An oily patch flanked by arginines poses a chemical problem: a binder must cover hydrophobic surface while keeping nearby charges paired or exposed to water. This site belongs to a bacterial FeoA-like domain-containing protein, and our binder is a nanobody. Every structure and verdict here comes from computation, not measurement.

Target sequence: MMALAFGRPGEEFEVAELRGGRGFIRRLSEMGIYPGVKLSIVSNQGFGPIILAINSTRIGIGRGMAMKIIVKPLKTKEEIP

Starting nanobody: QVQLQESGGGSVQAGGSLRLSCVASGSISKIYLMDWYRQAPGKQRELVAGINDGGSTNYGDFVKGRFTISRDNAKNTVYLQMDSLKPEDTAVYYCAALIEADSFLWLEYWGHGTQVTVSS

Numbering runs sequentially along each chain, not by an antibody scheme. Every swap is in the nanobody, and each variant is built on and compared with the best so far, the working design.

Problem: Does predicted binding survive F to W at position 104 and L to I at 105, both in CDR3?

Solution: Yes, and it improves greatly. W104 keeps the old contacts with target R27 and M65 and the backbone hydrogen bond to G62, while adding F24 and L28. I105, like leucine, lies against target R27 and M31. The larger ring plausibly fills the hydrophobic patch better, though neither swap is tested alone. Both carry forward.

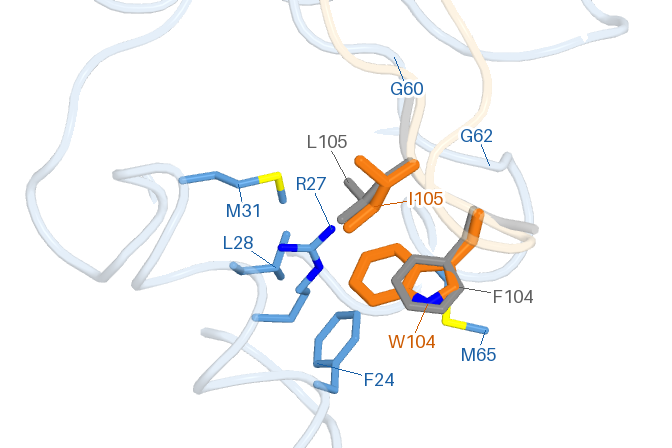
F to W at 104 and L to I at 105 near target F24, R27, L28 and M31, with old side chains gray, new ones orange and target residues blue. In every panel, a dashed line is a polar contact in that particular model; a bond that most other predictions lack is treated as absent in the text.

Problem: Good or bad for predicted binding: Y to F at position 32 and L to F at 33, in CDR1?

Solution: Very bad. F32 still meets target P49 and I51, and F33 presses on target R58, which leucine only grazes. These contacts don't explain the drop.

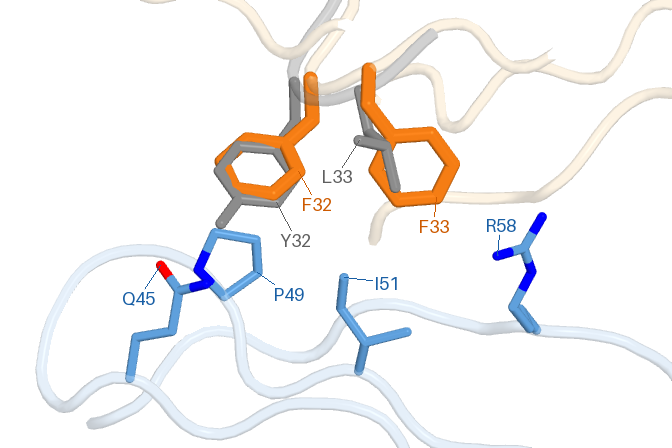
Y to F at 32 and L to F at 33, with target P49, I51 and R58.

Problem: Is D to E at position 102 with W to Q at 106 a predicted upgrade or downgrade?

Solution: A large downgrade, with no reliable bound structure. In the working design, D102 forms a salt bridge with target R27, while W106 covers target P49 and G60. Glutamate retains the charge, so losing the ring is the likelier cause.

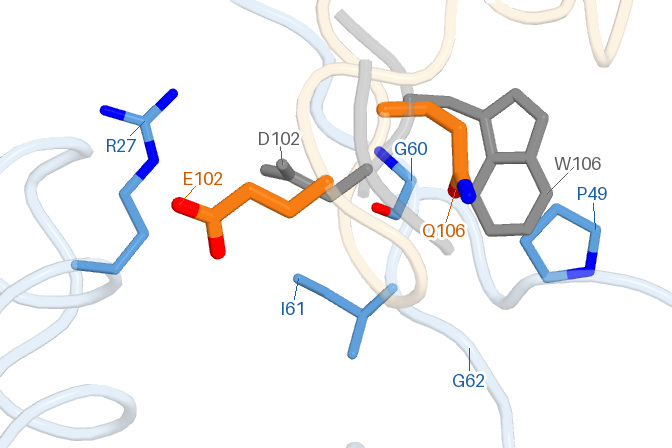
D to E at 102 and W to Q at 106, with target R27, P49 and G60.

Problem: Does Y to W at position 32 with I to L at 105 compromise predicted binding?

Solution: No, it's an improvement. Tyrosine touches target P49 and I51; tryptophan spreads along the loop of F47, G48 and P49, which may suit a broad, flat ring. The restored L105 keeps the same partners. This becomes the working design.

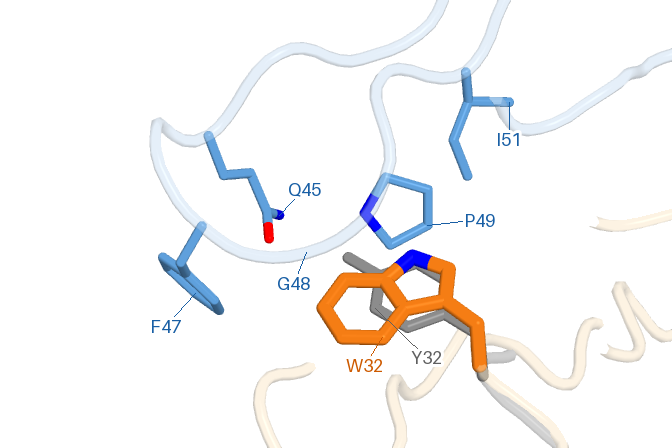
Y to W at 32, with target F47, G48, P49 and I51.

Problem: Does modelled binding survive L to Y at both positions 98 and 105?

Solution: No, it weakens sharply, and the placement becomes uncertain. These CDR3 leucines normally nestle against the target, L98 at I51 and R58, L105 at R27 and M31. Tyrosines may be too bulky.

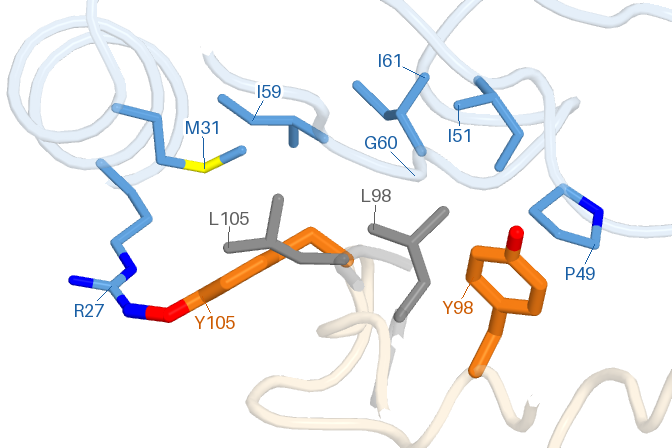
L to Y at 98 and 105, with target R27, M31 and I51.

Problem: Good or bad for predicted binding: A to R at position 96 and D to Y at 102?

Solution: Very bad, with no dependable complex. A96 sits at the fringe of target R58, so arginine could bring crowding and repulsion. Tyrosine also removes the charge paired with target R27.

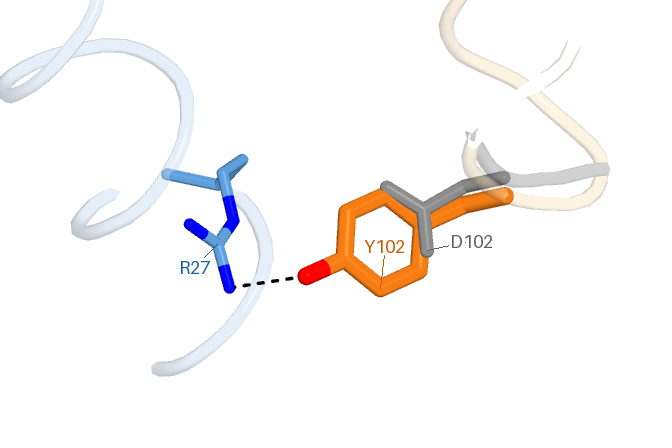
D to Y at 102, with target R27.

Problem: Is D to Y at position 102 with L to Y at 105 an expected upgrade or downgrade?

Solution: A large downgrade. Y102 trades the salt bridge for a glancing contact with target R27. Y105 retains leucine's partners and adds a hydrogen bond to R27, apparently too little compensation.

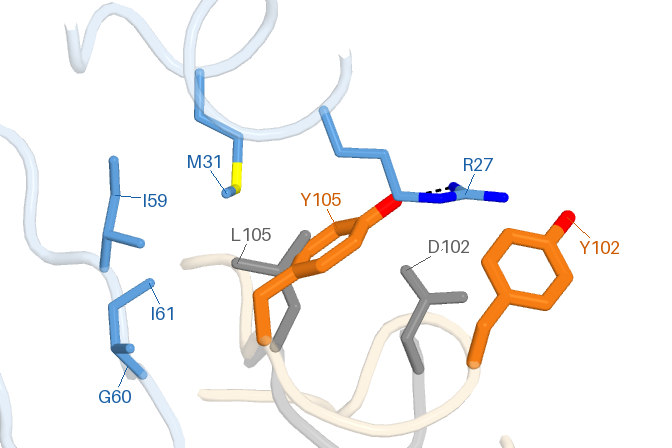
D to Y at 102 and L to Y at 105, with target R27 and M31.

Problem: Does N to I at position 52, in CDR2, with D to Q at 102 compromise predicted binding?

Solution: No, it improves it. Position 52 exchanges a hydrogen bond to target Q45 for hydrophobic contact with F47. Q102 holds target R27 by a hydrogen bond, suggesting the salt bridge is dispensable. The swaps share the credit, and both join the working design.

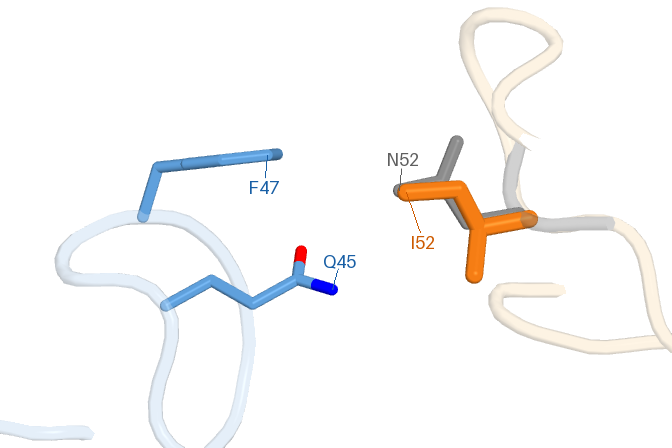
N to I at 52, with target Q45 and F47.

Problem: Does predicted binding survive L to I at position 33 and L to Y at 105?

Solution: No, it weakens. Position 33 still only brushes target I51 and R58. Y105 hydrogen-bonds to target R27, but Q102 stops doing so, and the nanobody's framework Y37 loses target R58. Extra packing by W104 and W106 apparently cannot offset this.

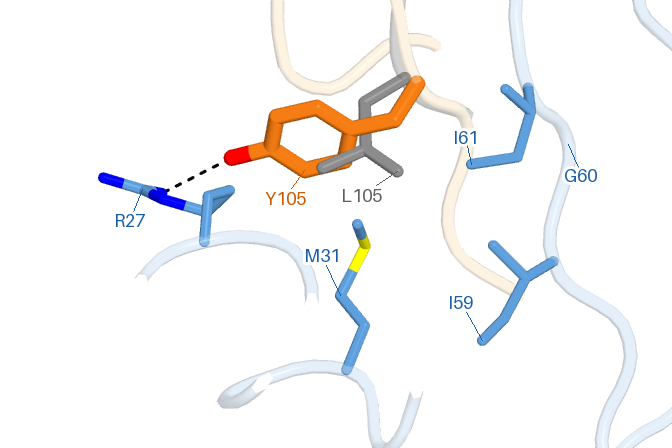
L to Y at 105, with target R27 and M31.

Problem: Good or bad for modelled binding: L to H at position 33 and L to V at 105?

Solution: Very bad, and no trustworthy structure emerges. Valine may be too short to cover target R27 and M31 as leucine does, or polar histidine may unsettle CDR1.

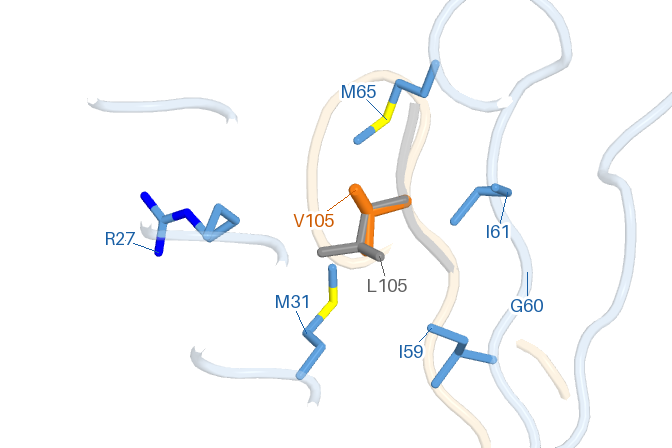
L to V at 105, with target R27 and M31.

Problem: Is L to V at position 33 with W to R at 106 a predicted upgrade or downgrade?

Solution: A steep downgrade, with the binding mode unresolved. Arginine replaces the ring over target P49 and G60 with a flexible, charged chain, plausibly a poor match. Valine may contribute too.

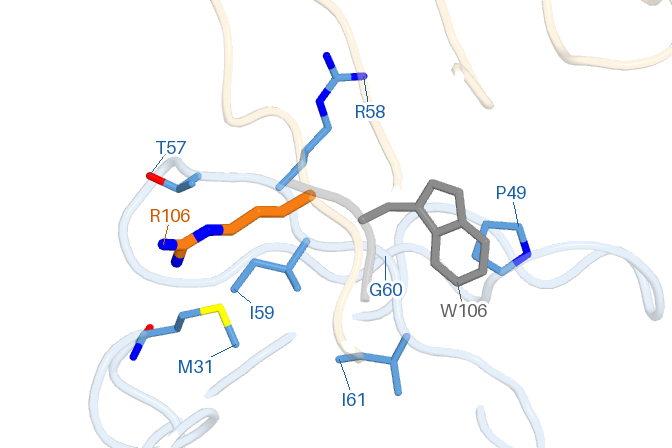
W to R at 106, overlaid on the working design's pose, with target P49, R58 and G60.

Problem: Does L to I at position 107 with E to Q at 108 compromise expected binding?

Solution: Yes, it does. I107 sits closer against target M31, and Q108 hydrogen-bonds to the backbone of target R58. But the salt bridge with R58 disappears, as does its packing against the nanobody's Y37 and L98, which may explain the decline.

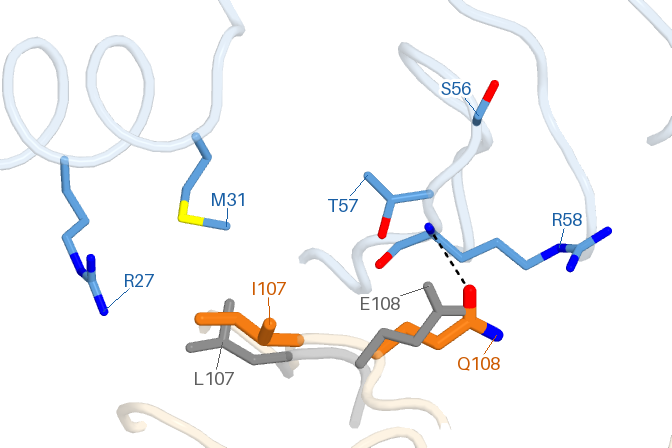
L to I at 107 and E to Q at 108, with target M31 and R58.

Problem: Does predicted binding survive W to Y at position 32 and E to D at 108?

Solution: No, it weakens. Tyrosine keeps target P49 but gives up F47 and G48. D108 preserves the salt bridge with target R58, although Y37 no longer packs there. This again hints that the loop prefers a larger ring.

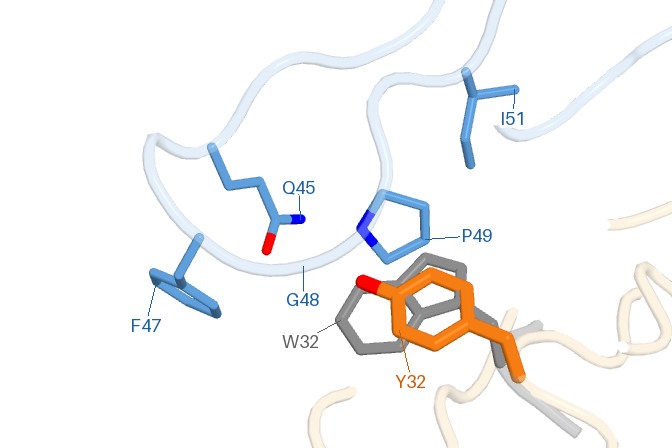
W to Y at 32, with target F47, G48 and P49.

Problem: Good or bad for predicted binding: L to Q at position 98 and L to I at 105?

Solution: Very bad, leaving no credible placement. I105 has appeared in an improved design, so suspicion falls on polar glutamine replacing leucine against target I51 and R58.

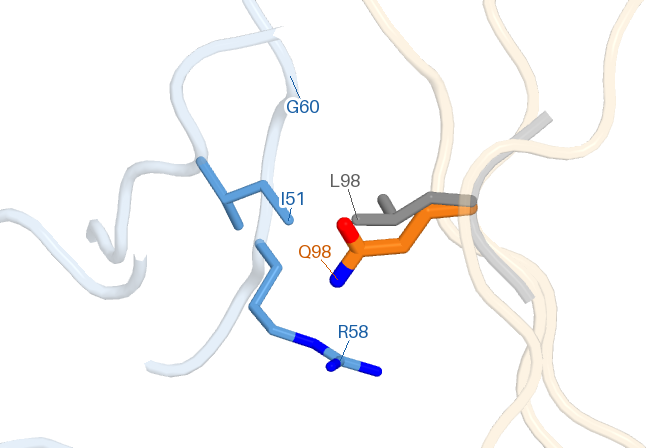
L to Q at 98, overlaid on the working design's pose, with target I51 and R58.

Problem: Is L to F at position 33 with L to E at 98 a modelled upgrade or downgrade?

Solution: A large downgrade, without a reliable complex. Glutamate might seem a natural partner for target R58, but it would also put a charge against oily I51, where leucine sits.

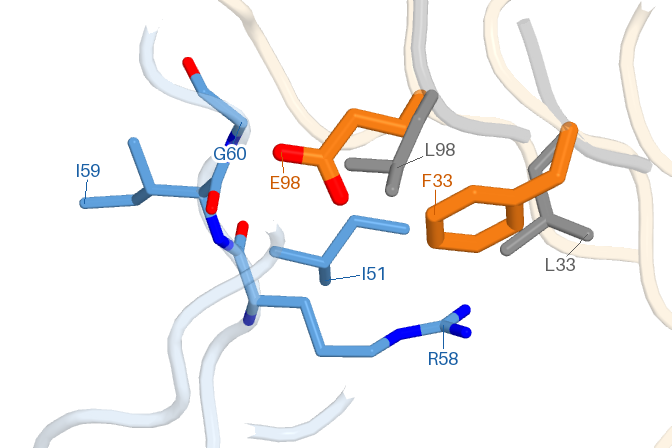
L to F at 33 and L to E at 98, overlaid on the working design's pose, with target I51 and R58.

Problem: Does Q to E at position 102 with W to Y at 106 compromise predicted binding?

Solution: No, it roughly matches the working design, which stays unchanged. E102 turns the hydrogen bond with target R27 into a salt bridge. Y106 keeps tryptophan's contacts with target P49 and G60, including the backbone hydrogen bond, suggesting another aromatic ring can serve.

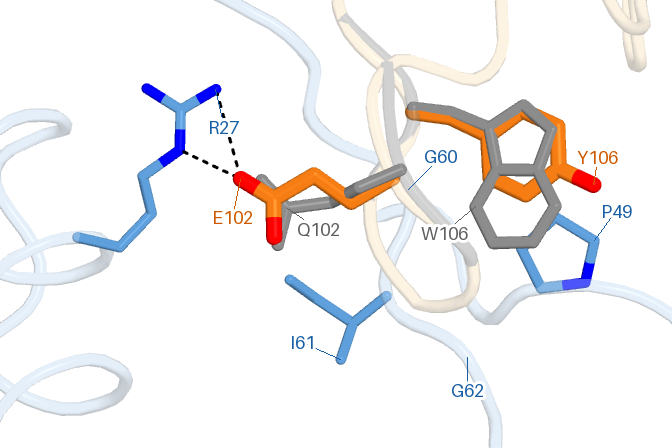
Q to E at 102 and W to Y at 106, with target R27, P49 and G60.

Problem: Does predicted binding survive L to F at position 33 and L to M at 98?

Solution: No, it weakens. Both new side chains contact target I51 and R58, and M98 also reaches I59. Yet Y37 loses its packing on R58, and E108 its hydrogen bond to that residue's backbone. Added bulk may disturb the arginine's surroundings.

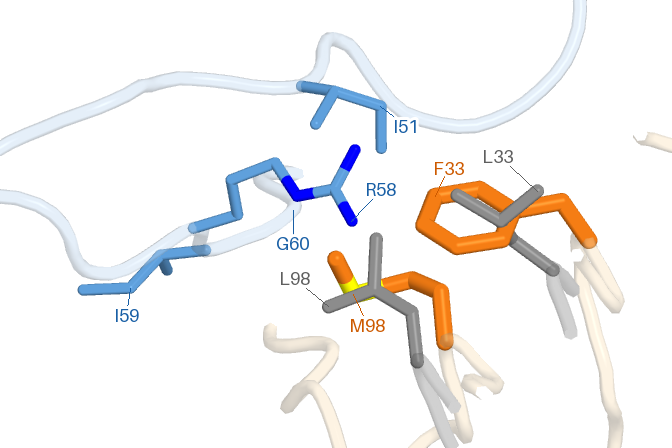
L to F at 33 and L to M at 98, with target I51, R58 and I59.

The best design overall carries W32, I52, Q102 and W104. Its modelled interface is confident, and it is predicted to bind far better than the start.

Final sequence: QVQLQESGGGSVQAGGSLRLSCVASGSISKIWLMDWYRQAPGKQRELVAGIIDGGSTNYGDFVKGRFTISRDNAKNTVYLQMDSLKPEDTAVYYCAALIEAQSWLWLEYWGHGTQVTVSS

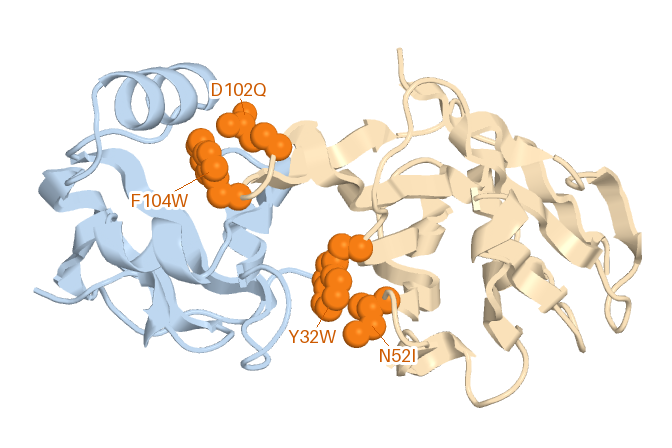
The final complex, with the target pale blue, the nanobody pale orange and side chains that differ from the start as orange spheres.

What does this target want? The predictions favor large rings on its hydrophobic patches: W104 against target F24, L28, I61 and M65, W32 along the F47 to P49 loop with I52 beside F47, and tryptophan or tyrosine at 106. Backbone hydrogen bonds from 104 and 106 to target G62 and G60 anchor CDR3.

Target R58 is best served by the nanobody's D35 and E108 for charge, with Y37 and L98 packed around it. Target R27 accepts glutamine or an acid at 102, and leucine or isoleucine at 105.

With the caveat that swaps come in pairs, the predictions argue against polar side chains at 98, glutamine or arginine at 106, tyrosine at 102 or 105, neutralizing E108, and replacing L33, however little it touches the target.